# Nanobody substitutions against a bacterial toxin-antitoxin repressor

The target is the cytotoxic translational repressor of a bacterial toxin-antitoxin stability system.

Target sequence: MLTNRISENPLLLREGWKTLISFQAEIKKITDQLKKGNMNPGIGNKPIGRGITESRSYGGARVYWRIRGDQPEILGISGKDNQQKVINEILQHFGGK

Starting nanobody, numbered sequentially along the chain: EVQLQASGGGLVQAGGSLRLSCAASRSFFRGKPMGWYRQAPGKQRELVASIRSDGEAAYPDSVKGRFAISRDNAENTVYLQMNSLKPEDTAVYYCNTVSFLGPKFWGQGTQVTVSS

Here is the predicted structure of the unmutated complex.
Amino acid sequence: MLTNRISENPLLLREGWKTLISFQAEIKKITDQLKKGNMNPGIGNKPIGRGITESRSYGGARVYWRIRGDQPEILGISGKDNQQKVINEILQHFGGK
Amino acid sequence: EVQLQASGGGLVQAGGSLRLSCAASRSFFRGKPMGWYRQAPGKQRELVASIRSDGEAAYPDSVKGRFAISRDNAENTVYLQMNSLKPEDTAVYYCNTVSFLGPKFWGQGTQVTVSS
Repeated sequence: MLTNRISENPLLLREGWKTLISFQAEIKKITDQLKKGNMNPGIGNKPIGRGITESRSYGGARVYWRIRGDQPEILGISGKDNQQKVINEILQHFGGK
Repeated sequence: EVQLQASGGGLVQAGGSLRLSCAASRSFFRGKPMGWYRQAPGKQRELVASIRSDGEAAYPDSVKGRFAISRDNAENTVYLQMNSLKPEDTAVYYCNTVSFLGPKFWGQGTQVTVSS
């Protein structure tokens, strides 16, 4: 079961909606792999701190996730242009929690 | 009774226009981002318009400038104005909430067929 917590934060929600409309198929590929238990679902997968992973698609979509209770949960999505803004907000909002 | 009901589809010549309507129950509509999805034969369902509760709309490049989504919050209704239609717009169109992981429940869609 894959869940998400994007709506908990207004910036993550707003940036996520922009990203989703532009990258919906690439985001779905990454989240489908997470649902299947693949912990390397992107063409690039890197930790950004606090147990959170950034998974990147070929077209530049990024999905941010972590494991809670043996289940992956999505914390945000971004493209290249809003990547740092989204990473910073994820770490501030979910870091250490 | 009806939770999500799309209507207004039909057969139209390329370059033509159609206006779709969606009646939604309060639980699917109130305070939620709404959207139009389409599914062509053999393809996955794709989001082609979204609108937030405050009225801000967004579109993928494939329909931007041609499609316009609007909502009537008092009537729990969403609309899609489709202009400059192309044969590749042929699909069944659905309305739903917009979800990052995809909606779980789907109502009946409405067929849009664009002939050359």

All structures and binding effects described here are computed predictions, not measurements.

## R30S and R52L

This pair of substitutions is predicted to boost binding. CDR1 position 30 has no steady target contact either way. In CDR2, leucine replaces arginine against target W17, plausibly a better match for the aromatic ring, and binder E56 gains a salt bridge to target R14. The variant becomes the current lead.

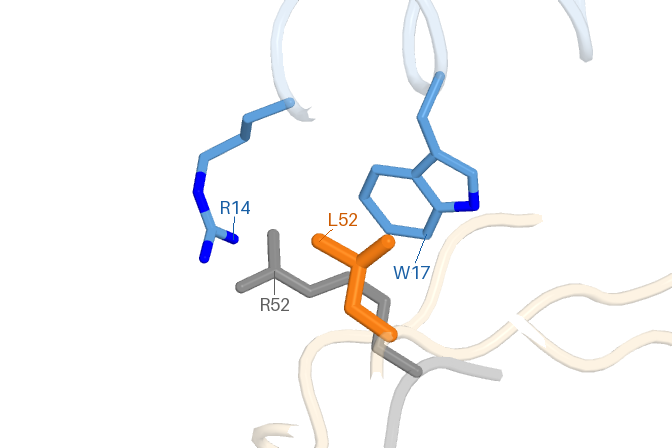
R52L near target R14 and W17, with the old side chain gray, the new one orange and target residues blue. In every panel, a dashed line is a polar contact in that particular model; the text goes by what most predictions agree on, which may be fewer bonds.

## L52R

Restoring arginine is inferior by the score. It only grazes target W17, and the E56 salt bridge disappears. Since S30 is still present, this variant isolates a benefit of leucine, which stays.

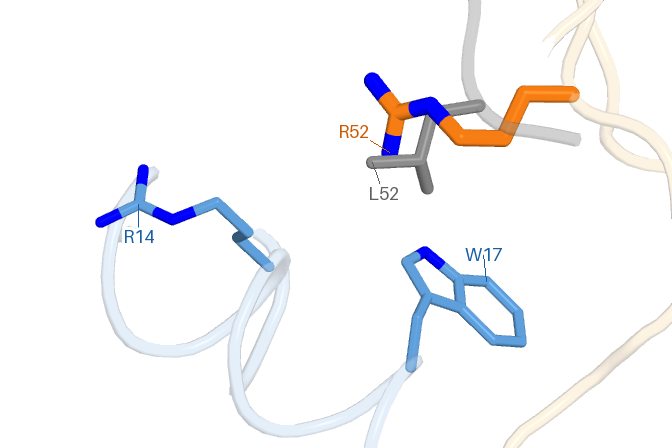
L52R near target R14 and W17.

## L52D

Aspartate is also predicted to diminish binding, with the same loss of W17 packing and of the E56 salt bridge. Both charges fare worse than leucine, suggesting that position 52 needs nonpolar surface. L52 is retained.

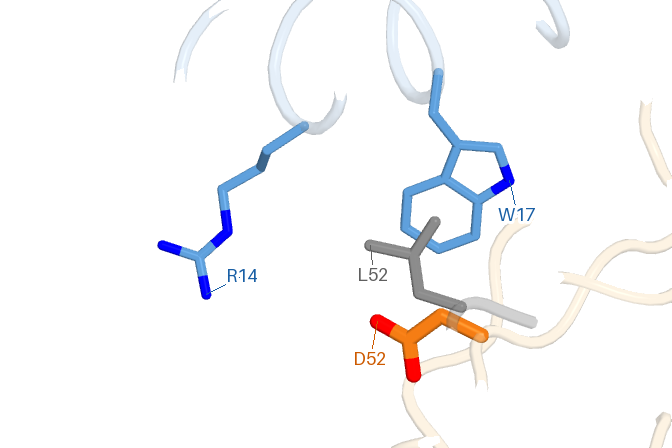
L52D near target R14 and W17.

## E56P

Proline leaves the score about level. Binder E56 pairs with target R14 and rests against W17, whereas proline merely brushes R14. The salt bridge therefore seems dispensable, but the current lead keeps E56.

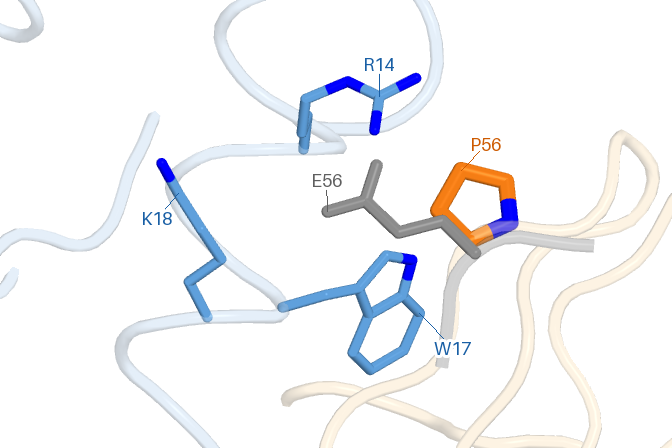
E56P near target R14, W17 and K18.

## D54S

Serine at this CDR2 position is predicted to boost binding. It gives up the aspartate's salt bridge to target R14 and makes no steady contact of its own, so the contacts do not explain the gain. S54 joins the current lead.

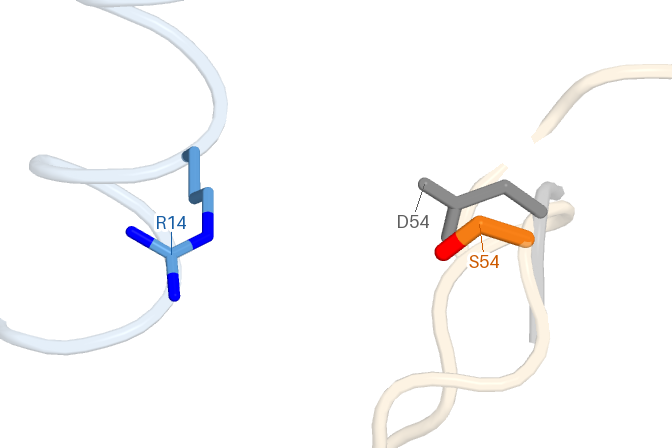
D54S near target R14.

## I51R and L101F

Together these are far inferior by the score, and no reliable binding arrangement emerges. In the current lead, I51 hardly reaches target W17, while CDR3 residue L101 lies against target L2, T3, N4 and T31. Either the new charge or the bulkier ring could be responsible, and both are dropped.

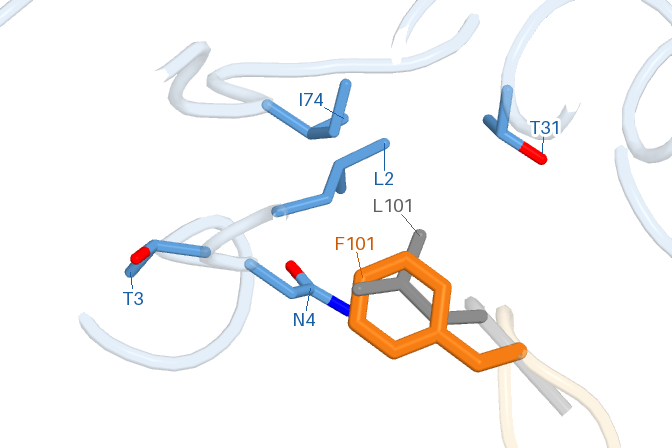
L101F near target L2, T3, N4, T31 and I74.

## A58L and L101V

Predicted binding is essentially unchanged. Leucine at CDR2 position 58 keeps alanine's contacts with target W17 and I21 and adds K18. The shorter V101 keeps target L2 and N4 but trades T3 and T31 for I74 and a backbone hydrogen bond to K35. The effects may be small or may cancel, and neither substitution is adopted.

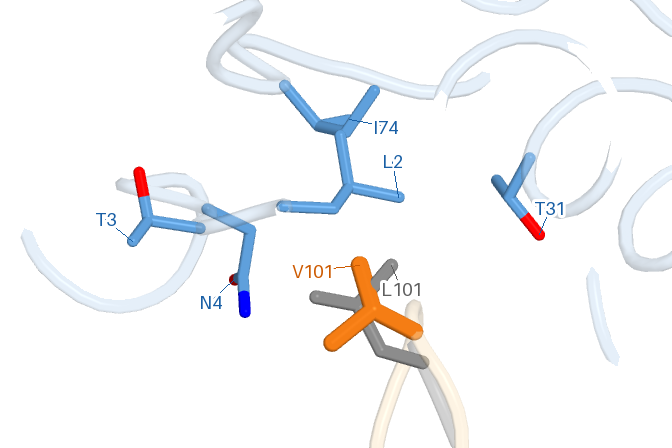
L101V near target L2, T3, N4, T31 and I74.

## I51T and E56K

This variant is predicted to diminish binding sharply. Position 51 remains at the margin of target W17, while K56 loses the R14 salt bridge and most of the W17 contact. Proline gave up those contacts harmlessly, so repulsion between lysine and target R14, or an effect of T51 on the nanobody's fold, is more plausible. The current lead stands.

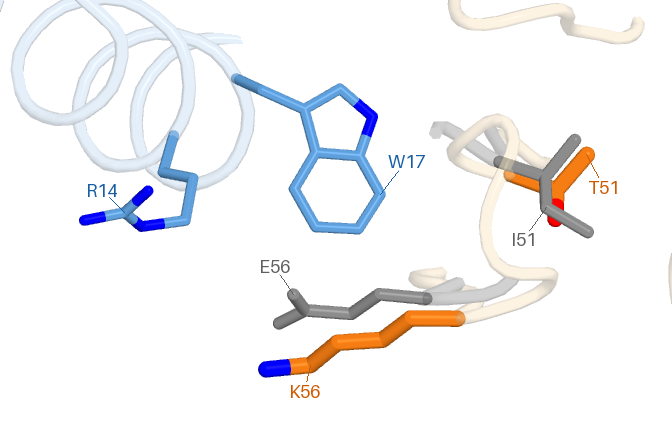
E56K and I51T near target R14 and W17.

## P33T and Y59F

The score rates this pair inferior. Before and after, CDR1 position 33 only skims target W17, and CDR2 position 59 only skims target I21. These contacts leave the decline unexplained, and P33 and Y59 remain.

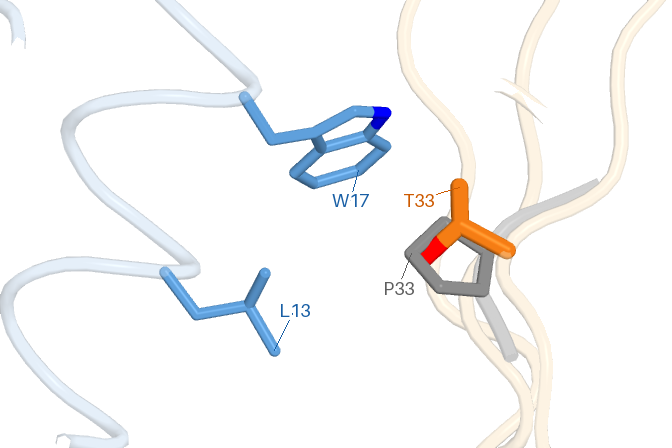
P33T near target L13 and W17.

## F100V

Valine at this CDR3 position is superior by the score. Phenylalanine contacts target I6, L13, G16, W17, L20 and I77. Valine keeps I6 and I77 and picks up N4 and I74, while neighboring binder L101 also reaches I74. A smaller hydrophobic side chain may let the loop settle more comfortably, and V100 enters the current lead.

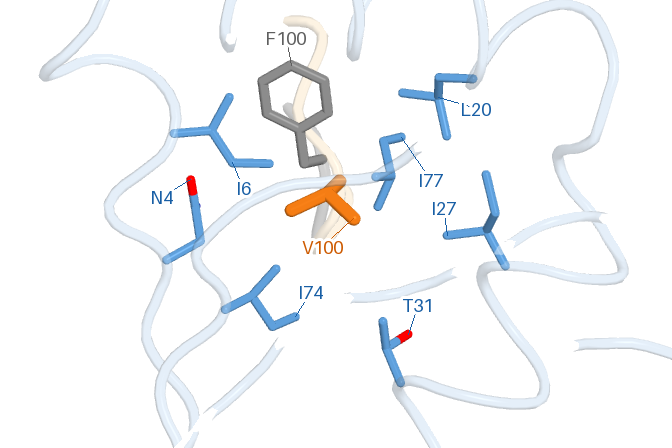
F100V near target N4, I6, L20, I27, T31, I74 and I77.

## S50I and L101K

Predicted binding is greatly diminished. Isoleucine at CDR2 position 50 touches target W17 and I21 but cannot make serine's hydrogen bond to W17. K101 hydrogen-bonds to the backbone of target L2 and stays against L2 and N4, yet loses T3, T31 and I74. A lost hydrogen bond and a charge near nonpolar residues could each be costly. Neither substitution is kept.

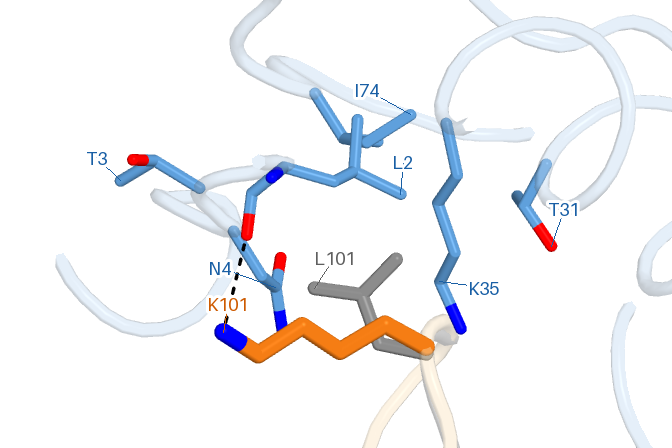
L101K near target L2, T3, N4, T31, K35 and I74.

## E56F and A57I

By the score, this combination is markedly inferior. F56 replaces the salt bridge with packing against target R14, W17 and K18, while I57 loses alanine's faint W17 contact. Binder P33 and V98 gain contact with W17 and L52 with target L13, but A58 leaves W17. The added bulk may shift CDR2 unfavorably, and the variant is set aside.

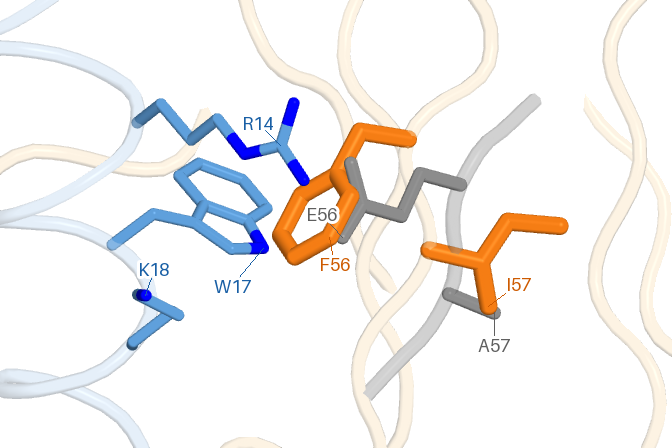
E56F and A57I near target R14, W17 and K18.

## S50R and A57S

These substitutions are predicted to diminish binding severely. R50 forfeits the hydrogen bond and only brushes target W17, K18 and I21, and S57 has no steady contact. Although binder P33 gains W17, E56 and A58 lose it, and V100 leaves target N4. Arginine may be too long for serine's place, though A57S could contribute. The current lead is unchanged.

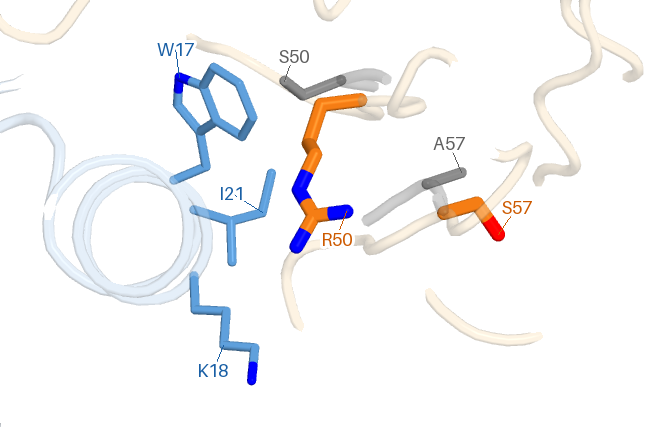
S50R and A57S near target W17, K18 and I21.

## L52W and S99L

The pair is predicted to boost binding. W52 extends leucine's contact with target W17 to L13 and R14. In CDR3, S99 hardly reaches target L20, whereas leucine nestles against G16, W17, L20 and I77, much of the surface F100 once covered.

Binder P33 and V98 also gain W17, and framework L47 gains L20, while V100 releases target N4 and I74 and L101 releases L2. Fuller hydrophobic coverage around W17 probably outweighs these losses, though the credit cannot be divided. Both substitutions pass into the current lead.

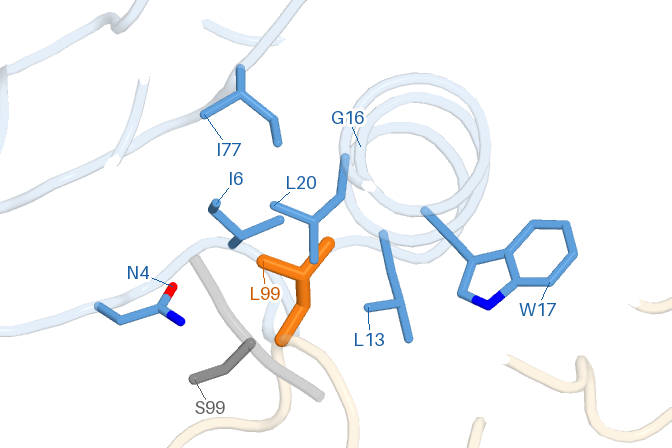
S99L near target N4, I6, L13, G16, W17, L20 and I77.

## S50D and W52G

This variant is far inferior by the score. D50 still lies against target W17 but without the hydrogen bond, and glycine surrenders nearly all of tryptophan's packing on L13, R14 and W17. Binder E56 gains a salt bridge to target K18, and L101 gains L2 and T31, apparently too little to offset uncovering W17 and placing a charge beside it. S50 and W52 stay.

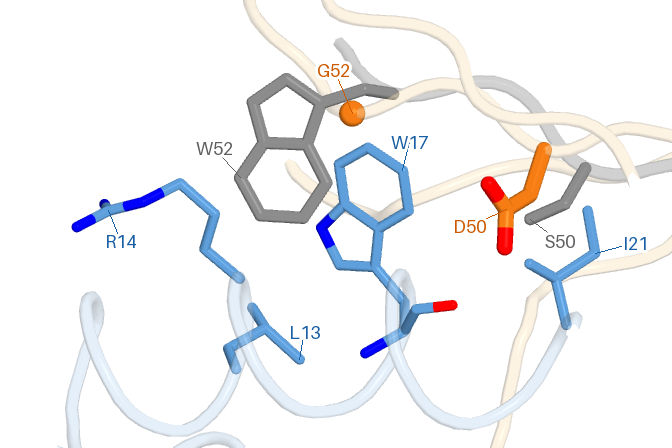
W52G and S50D near target L13, R14, W17 and I21.

## S50N and A57G

A large drop in binding is predicted. N50 preserves both the hydrogen bond and the packing with target W17, G57 stays peripheral, and binder V98 loses W17. The contacts explain little, though asparagine's size or glycine's flexibility may matter. Both substitutions are discarded.

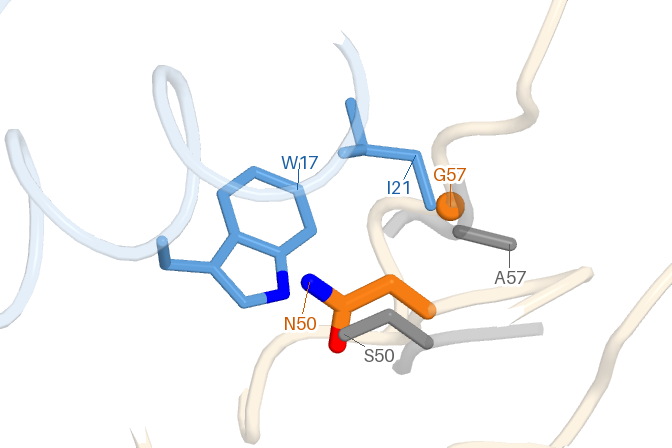
S50N and A57G near target W17 and I21.

## The final design

The best design carries R30S, R52W, D54S, S99L and F100V. It is far superior to the start by the score, and its interface is predicted with confidence.

Final sequence: EVQLQASGGGLVQAGGSLRLSCAASRSFFSGKPMGWYRQAPGKQRELVASIWSSGEAAYPDSVKGRFAISRDNAENTVYLQMNSLKPEDTAVYYCNTVLVLGPKFWGQGTQVTVSS

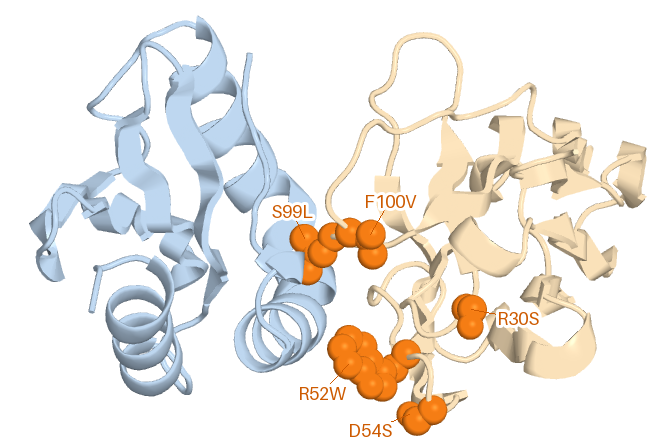
The final complex, with the target pale blue, the binder pale orange and side chains that differ from the start as orange spheres.

## What the predictions favor

The predictions favor close, largely nonpolar coverage of the helical target surface around W17. Binder P33, S50, W52, E56, A58, V98 and L99 all meet this tryptophan. Position 52 suits a sizable hydrophobic residue, and leucine at 99, tested only alongside W52, extends the coverage to target L20 and I77. At 100, valine is preferred to phenylalanine, although it is not a main contact in the final model.

The edges are held by framework L47 and P60 on target I21, Q44 on target K28, and backbone hydrogen bonds from L47 to target Q24 and from L101 to target S7. Salt bridges to R14 appear optional: serine is superior to aspartate at 54, and proline matches glutamate at 56.

The clearest thing to avoid is a charge at 52. Small S50, which hydrogen-bonds to W17, is best retained, as are I51 and A57, since every variant altering them is far inferior, although always with a second substitution. With the same caveat, the predictions disfavor glycine at 52 and lysine or phenylalanine at 56 or 101.